# Mutating a minibinder against a nitroreductase domain-containing protein

Target, a nitroreductase domain-containing protein from Actinomycetota: MVGPWLKALSSSALASKSVNFADIVRSRRMSRSFSDQAVDPAVVTSCIDLATRAPSAGKSQGWHVLVLENESTQRYWDVALSPERREGFAFPLLLQAPVIVISMCDPTAYLERYSEPDKKATGLGESLEKWPAPYWTIDASFATMTFLLALQDVKLGALFFAHSNEAGLRQEFNIPDHIEILGTIAIGHEAAGPKPQGRSAKRVRRSVESVIHQKNW

Starting binder: MEELLEFAERLMRRNPEIDYAKTAVGYEKSLRKAAGSKPVVKSYILRKSFRVNMELLATEEEEEEALEKAAKLSDDELFELLEGMLERMREIAA

The predicted pose of the binder on its target:
């Protein structure tokens, strides 16, 4: 609903202050060092709610998350990071993140959605192999990126990283076989002090001109 | 089909450190979804479930051989195989 809320946004008081989307995008980084400060679960839920606004083919809505908070985050690390690998681990304050979110997708949602009357003629409900790209993964990545931006907007740091020991994660968290795991998001307030960088931090960004192909490759 | 079930059981017994009670929970969720699904969704879930479980239990060579044999099964035969595997997980966990 837009009515009175939209009118309030046009007032001169609101026009003197703005949240700049470009600043959120430019300031977002992968955070590898977290304080032990607690994170309000309602804030994380609000960010997930925003992320569900991400588009999906046919509105199939195949994105799912598992949320682990506080003591429950240890269950994740016990599975994903063996005691041997914890010794000498490059980012010890990553392990302090009070929230872990596992990002997942359900490919069967696409078969079900594209078998409905308004989509049946596409033939895409007949096999995932008929799809020109893995939209269940692509769409869940849209939701995941929206989530990372939402977290940045509320001043939470986050790291999206590849999970290890997928079989162990399925076992520990009762994840059904047909659900695909995209990766893990560690969330928290950034720790004070030096901000450790990943291996790719020194890699120079490409110019926009090198990304754009006008009219032809 | 009975050969694949016996093979899967041997793999489970070779992997005694796996928590089969916990493994069975997610596995059963997929089977229940498959049982209530239209044929194309059922087929996808059954094939995916078998692959996930061979990845858990088998070497790469054993997995490829098992997948080739499972590909020759009808969806009904594969469902029956997977139900038998779930039962074996529960027996081992007991």
């Amino acid at each position: 609903m837009v009515g009175p809320w939209l009118k309030a946004l046009s007032s001169s008081a609101l026009a003197s202050k703005s949240v700049n989307f470009a600043d959120i995008v430019r300031s977002r980084r992968m955070s590898r060092s977290f304080s032990d400060q607690a994170v309000d679960p309602a804030v994380v839920t609000s960010c997930i709610d925003l992320a569900t606004r991400a588009p999906s083919a046919g509105k199939s809505q195949g994105w799912h998350v598992l949320v682990l908070e506080n003591e429950s985050t240890q269950r994740y690390w016990d599975v994903a990071l063996s005691p041997e690998r914890r010794e000498g681990f490059a980012f010890p304050l990553l392990l302090q993140a009070p929230v872990i979110v596992i990002s997942m997708c359900d490919p069967t949602a696409y078969l079900e959605r594209y078998s409905e009357p308004d989509k049946k003629a596409t033939g895409l409900g007949e096999s995932l192999e008929k799809w020109p790209a893995p939209y269940w993964t692509i769409d869940a990545s849209f939701a995941t990126m929206t989530f990372l931006l939402a977290l940045q907007d509320v001043k939470l740091g986050a790291l999206f990283f590849a999970h290890s020991n997928e079989a162990g994660l399925r076992q520990e968290f009762n994840i059904p076989d047909h659900i695909e795991i995209l990766g893990t998001i560690a969330i928290g307030h950034e720790a004070a002090g030096p901000k450790p960088q990943g291996r790719s931090a020194k890699r120079v960004r490409r110019s926009v001109e090198s990304v754009i192909h006008q009219k032809n490759w | 089909m009975e050969e694949l079930l016996e093979f899967a059981e041997r793999l489970m017994r070779r992997n005694p450190e796996i928590d089969y009670a916990k493994t069975a929970v997610g596995y059963e969720k997929s089977l229940r979804k498959a049982a209530g699904s239209k044929p194309v969704v059922k087929s996808y879930i059954l094939r995916k479930s078998f692959r996930v479980n061979m990845e858990l239990l088998a070497t790469e060579e054993e997995e490829e051989e098992a997948l080739e044999k499972a590909a020759k099964l009808s969806d009904d035969e594969l469902f029956e195989l997977l139900e038998g595997m779930l039962e074996r997980m529960r027996e081992i966990a007991a």

Nothing here is measured; all structures and effects on binding are computed predictions.

## 1. Y44Q

Binder Y44, on helix 3, rests against target P107, T108, L111 and L128. In predicted standing, Y44Q roughly matches the starting design, which remains the incumbent. Glutamine keeps the contacts with both leucines and gives up P107 and T108, so an aromatic ring seems dispensable here.

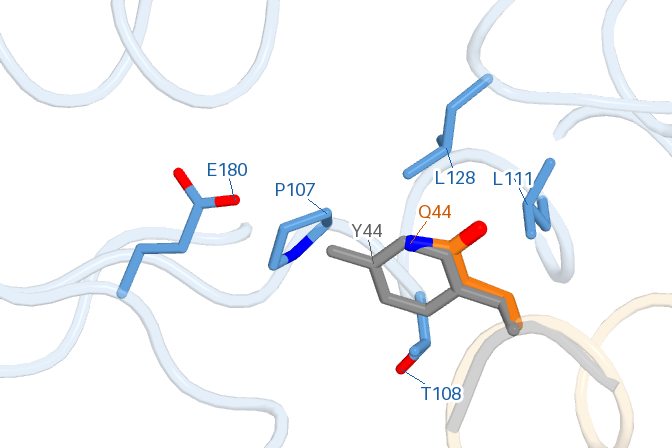
Y44Q beside target P107, T108, L111 and L128, with the old side chain gray, the new one orange and target residues blue. Dashes in these pictures mark polar contacts in a single prediction; only those that persist from model to model count as bonds in the text.

## 2. Y44W/V52R

Both sites are on binder helix 3, where Y44 covers the patch around target L111 and V52 lies against target D177. Relative to the incumbent, Y44W/V52R is predicted to bind better, and it is carried forward.

W44 keeps the tyrosine's contacts and reaches target H178. R52 forms a salt bridge with target E166, hydrogen-bonds to the D177 backbone and lies against D177 and R170, despite the latter's like charge. Binder N53 loses its hydrogen bond to D177. The broader ring, the new polar contacts or both could account for the gain.

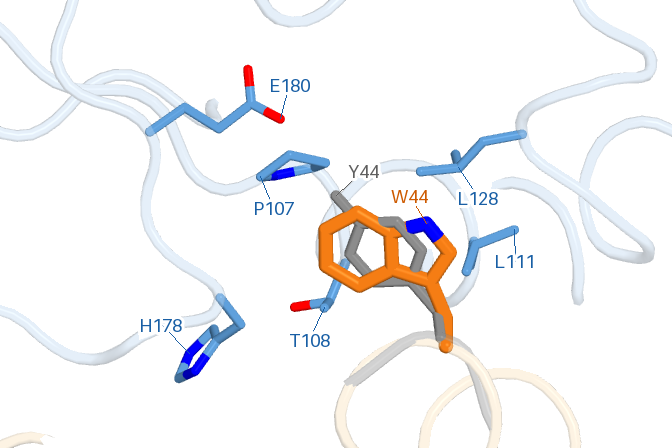
Y44W among target P107, T108, L111, L128 and H178.

## 3. Y27F

Binder Y27, on helix 2, only grazes target D177. Introduced into the binder, Y27F improves the predicted affinity, and this variant becomes the incumbent. F27 is just as peripheral, while binder T23 gains a hydrogen bond to target Q171. Removing the hydroxyl may let the helix settle differently, though the ring's own contacts do not explain the result.

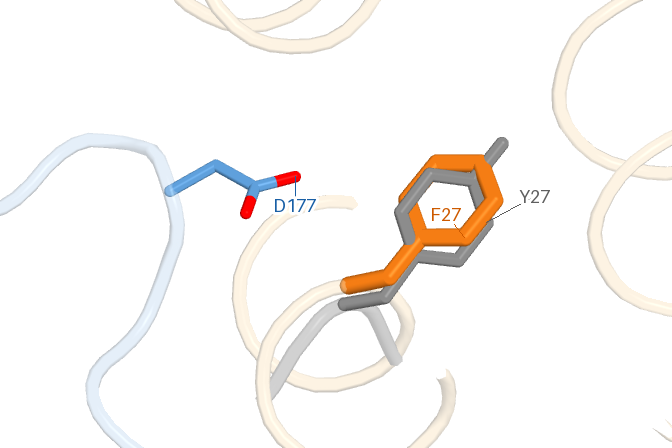
Y27F near target D177.

## 4. K22R/G26E

On binder helix 2, K22 lies against target Q171 and forms a salt bridge with E172, while G26 skims the target loop from N174 to D177. Modelling K22R/G26E suggests far poorer binding, so the incumbent stays. No reliable placement of the binder emerges. Glutamate may crowd the loop and repel D177, but the arginine could also contribute.

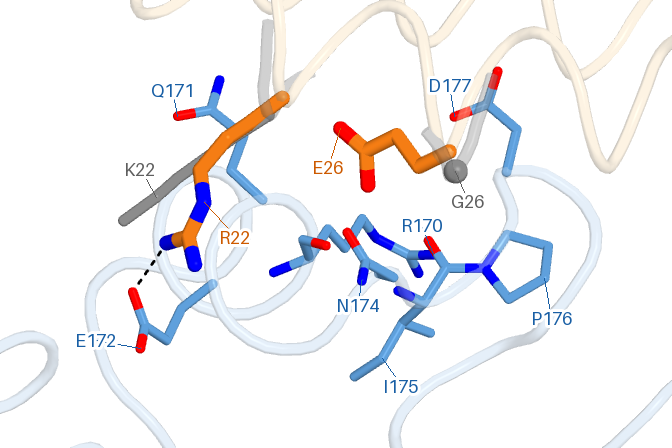
K22R/G26E with target Q171, E172 and N174 through D177.

## 5. K22Y/V40Y

Binder K22 pairs with target E172, and V40, on binder helix 3, touches target E126. If we introduce K22Y/V40Y, we see much looser predicted binding than with the incumbent. The bound arrangement is too uncertain to yield contacts. Tyrosine cannot replace lysine's positive charge, a plausible cause, although this variant cannot separate that loss from the added bulk at position 40.

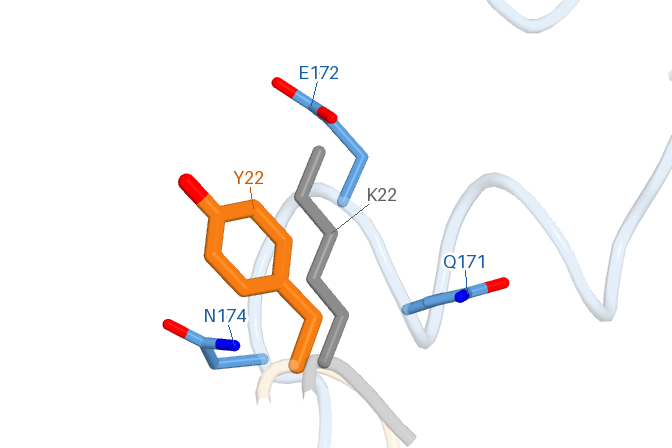
K22Y near target Q171, E172 and N174.

## 6. G26L/K33E

Binder G26 sits close to the target's N174–D177 loop; farther along helix 2, K33 forms a salt bridge with target E112 and touches H178. In predicted standing, G26L/K33E falls far below the incumbent, and the model cannot place it with confidence. Leucine may not fit where glycine does, and the charge reversal would set an acid against E112. Either might suffice.

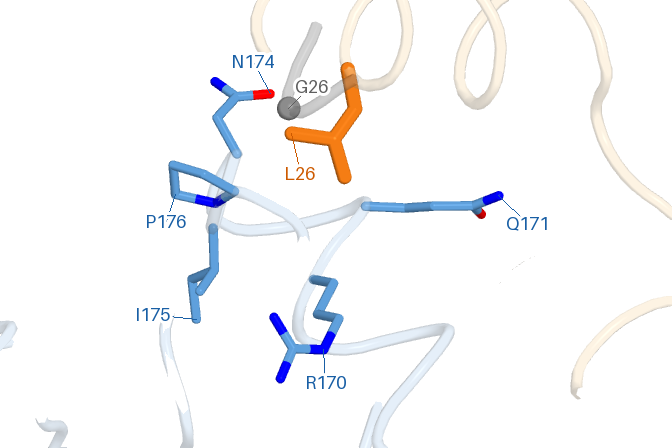
G26L beside target Q171, N174, I175 and P176.

## 7. S30Y/V40E

Binder S30, on helix 2, hydrogen-bonds to the backbone of target D177 and H178 and to the H178 side chain. Binder V40 touches target E126. Relative to the incumbent, S30Y/V40E is expected to bind far worse, and no dependable complex appears. Tyrosine is probably too large for serine's niche, while E40 may be repelled by E126.

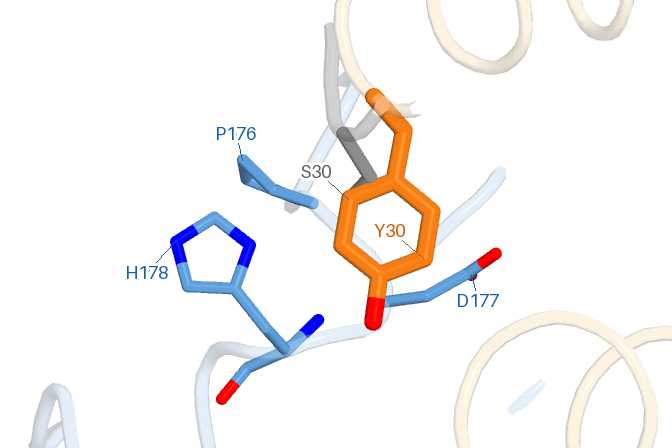
S30Y at target P176, D177 and H178.

## 8. K48E

Binder K48, on helix 3, forms a salt bridge with target E180. Introduced into the binder, K48E gives a better computed affinity and joins the incumbent. The bridge disappears, and E48 merely brushes target D177. These contacts do not explain the gain, but they caution against assuming that every modelled salt bridge is worth keeping.

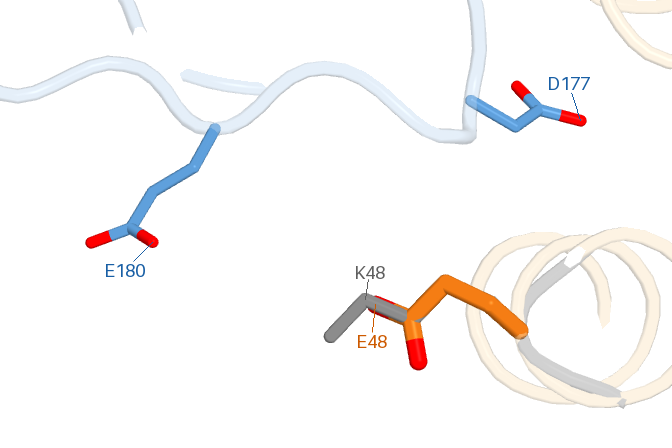
K48E near target D177 and E180.

## 9. F27V/K33N

Binder F27 grazes target D177, while binder K33 engages target E112 and H178. Modelling F27V/K33N suggests much poorer binding than the incumbent's.

V27 has no consistent target contact, and N33 only skims target P176 and H178. The losses spread along helix 2: binder K22, V25 and K29 let go of target E172, N174 and P176, respectively. The ring, the lysine or both may help seat the whole helix.

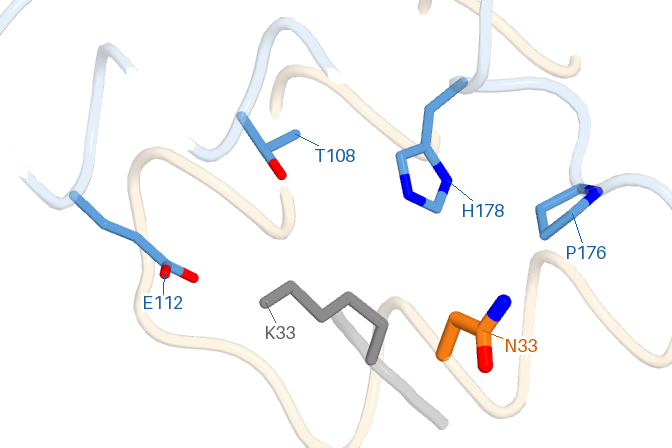
K33N with target E112, P176 and H178.

## 10. V25N/L56W

V25, on binder helix 2, rests on target N174; L56, on binder helix 3, lightly touches target A167 and Q171. With V25N/L56W, we see looser predicted binding, and the incumbent stays.

N25 still meets N174, and W56 settles against A167. Binder N53 regains its hydrogen bond to target D177 as binder T23 loses its own to Q171. That exchange hints at a shift in seating, attributable to neither mutation alone.

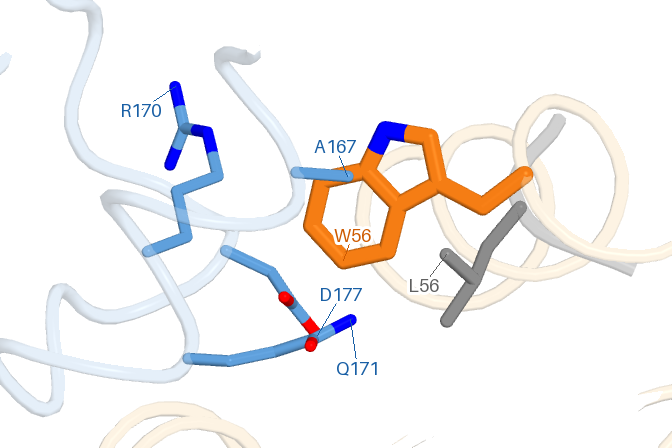
L56W near target A167, R170, Q171 and D177.

## 11. T23A/N53Q

T23, on binder helix 2, hydrogen-bonds to target Q171, while N53, on binder helix 3, scarcely reaches target D177. In predicted standing, T23A/N53Q outperforms the incumbent and replaces it. A23 nestles against Q171 without the hydrogen bond, and Q53 forms one to D177. Glutamine's extra methylene plausibly supplies the reach, though alanine may share the credit.

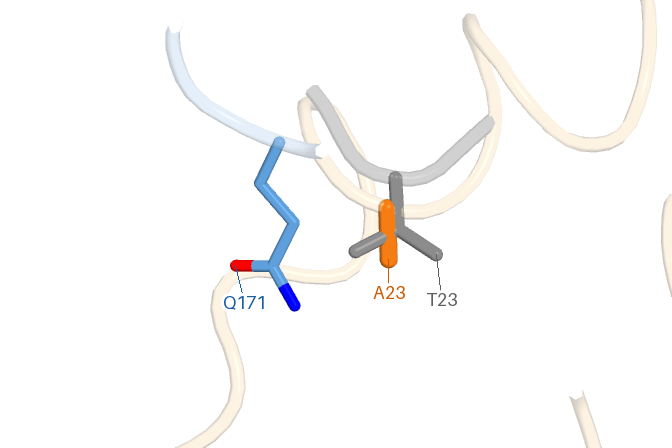
T23A beside target Q171.

## 12. K22Y

Binder K22 still lies along target Q171 and pairs with E172. Relative to the incumbent, K22Y alone is predicted to bind far worse. The tyrosine makes only glancing contact with target Q171, E172 and N174. Losing both the charge pair and the packing is the likely cause, and may also account for variant 5.

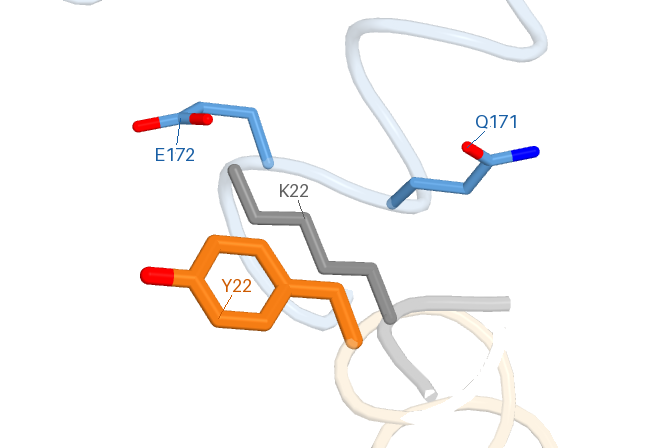
K22Y beside target Q171 and E172.

## 13. S30E

Binder S30 holds target D177 and H178 through hydrogen bonds. Introduced into the incumbent, S30E severely compromises predicted affinity and leaves the binder's position unresolved. Glutamate is longer, cannot donate serine's hydrogen bond and brings negative charge toward D177. Together with variant 7, this suggests a site suited to a small hydroxyl-bearing side chain.

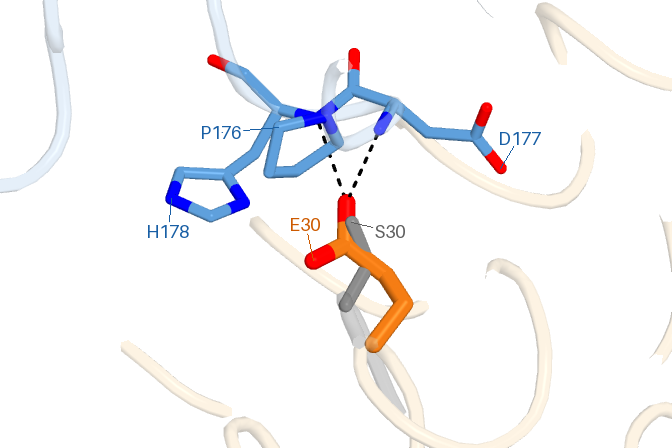
S30E at target P176, D177 and H178.

## 14. A23I/F27Y

Binder A23 sits against target Q171, and binder F27 brushes target D177. Modelling A23I/F27Y suggests poorer binding than the incumbent's. Both new residues keep those contacts, which therefore offer no explanation. Restoring tyrosine undoes the favorable mutation of variant 3, making it a reasonable suspect, but isoleucine's bulk may also matter.

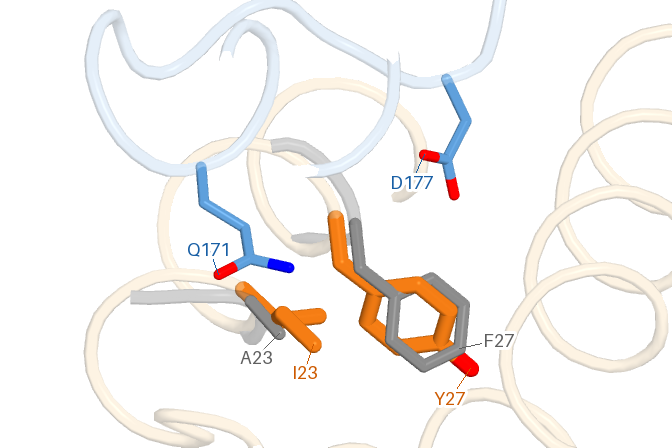
A23I/F27Y with target Q171 and D177.

## 15. K22I/E48Q

Binder K22 engages target Q171 and E172, whereas binder E48 only skirts target D177 and H178. If we introduce K22I/E48Q, we see far looser computed binding than with the incumbent. I22 keeps the Q171 contact without the salt bridge, and Q48 remains marginal, near target D177 and E180. Packing alone seems insufficient at position 22, although E48Q may add to the loss.

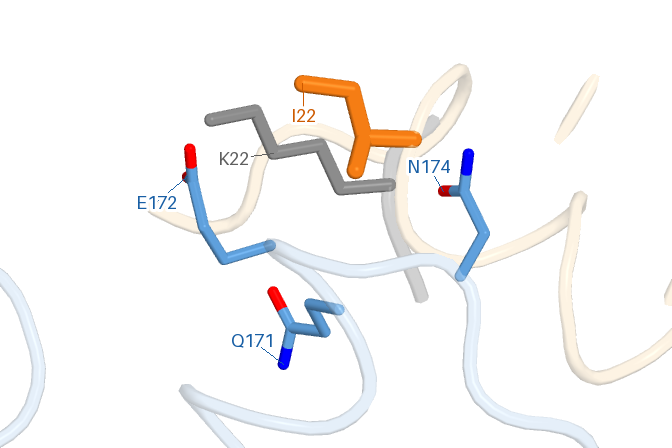
K22I near target Q171, E172 and N174.

## 16. V41A/L56I

On binder helix 3, V41 rests against target T108, and L56 grazes target A167 and Q171. In predicted standing, V41A/L56I underperforms the incumbent. Binder A41 and V40 now meet target L111, and I56 lies against A167. These new contacts may not repay the loss of valine's fit against T108, but neither mutation is tested alone.

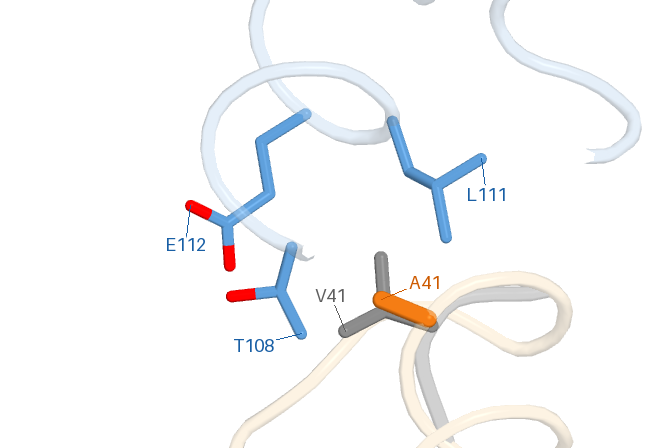
V41A beside target T108, L111 and E112.

## 17. S49N/L56S

On binder helix 3, S49 sits against target D177, and L56 lies at the fringe of target A167 and Q171. Relative to the incumbent, S49N/L56S is expected to bind far worse. N49 still meets D177 and S56 skims A167, so the contacts hardly explain so large a drop. Crowding at position 49 or a less stable helix is possible.

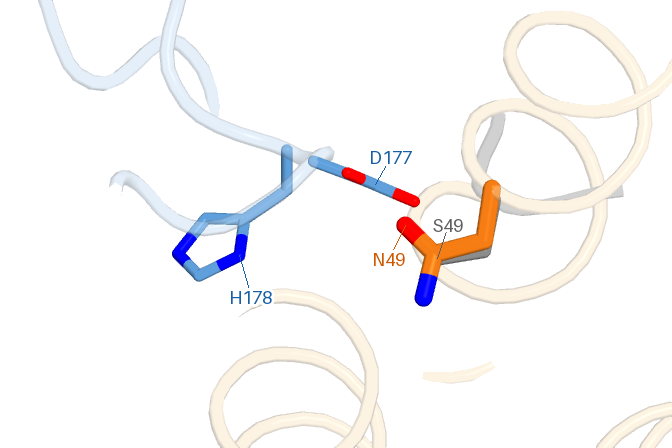
S49N near target D177 and H178.

## The resulting design

The best design is variant 11, carrying T23A/Y27F/Y44W/K48E/V52R/N53Q. It is predicted to bind far better than the starting binder, with a confidently modelled interface.

Final binder: MEELLEFAERLMRRNPEIDYAKAAVGFEKSLRKAAGSKPVVKSWILRESFRRQMELLATEEEEEEALEKAAKLSDDELFELLEGMLERMREIAA

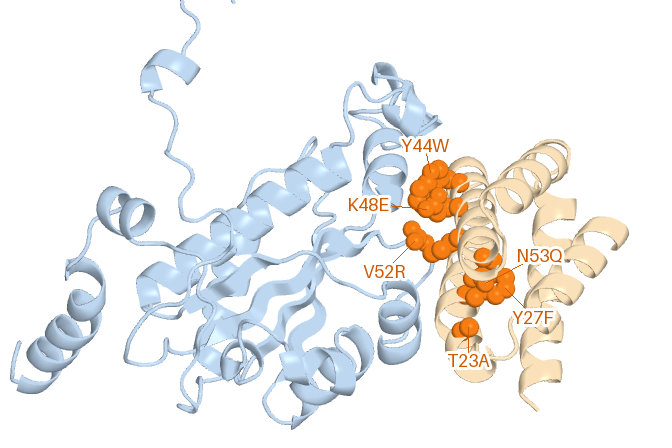
The final complex, with the target pale blue, the binder pale orange and side chains that differ from the start as orange spheres.

## What this target wants

The predictions favor two helices gripping the target's N174–H178 loop and the helical surfaces beside it. On binder helix 2, they favor lysine at 22 facing target E172 and a small serine at 30 bonding to the loop backbone; single mutations support both. Paired mutations also argue for keeping glycine at 26 and lysine at 33, opposite target E112. Phenylalanine is preferred to tyrosine at 27, while binder A23, V25 and K29 supply packing.

On binder helix 3, the favored design covers the patch around target T108 and L111 with hydrophobic V41, W44 and I45, though position 44 also tolerates glutamine. Small S49 and the long polar R52 and Q53 surround target D177, with R52 also reaching target E166. Glutamate is preferred to lysine at 48, for unclear reasons.

The predictions discourage removing the positive charge at binder position 22 or enlarging 30 and, less certainly, doing the same at 33 and 26, respectively. Every variant that alters binder V40 or L56 also fares worse, though always alongside another mutation.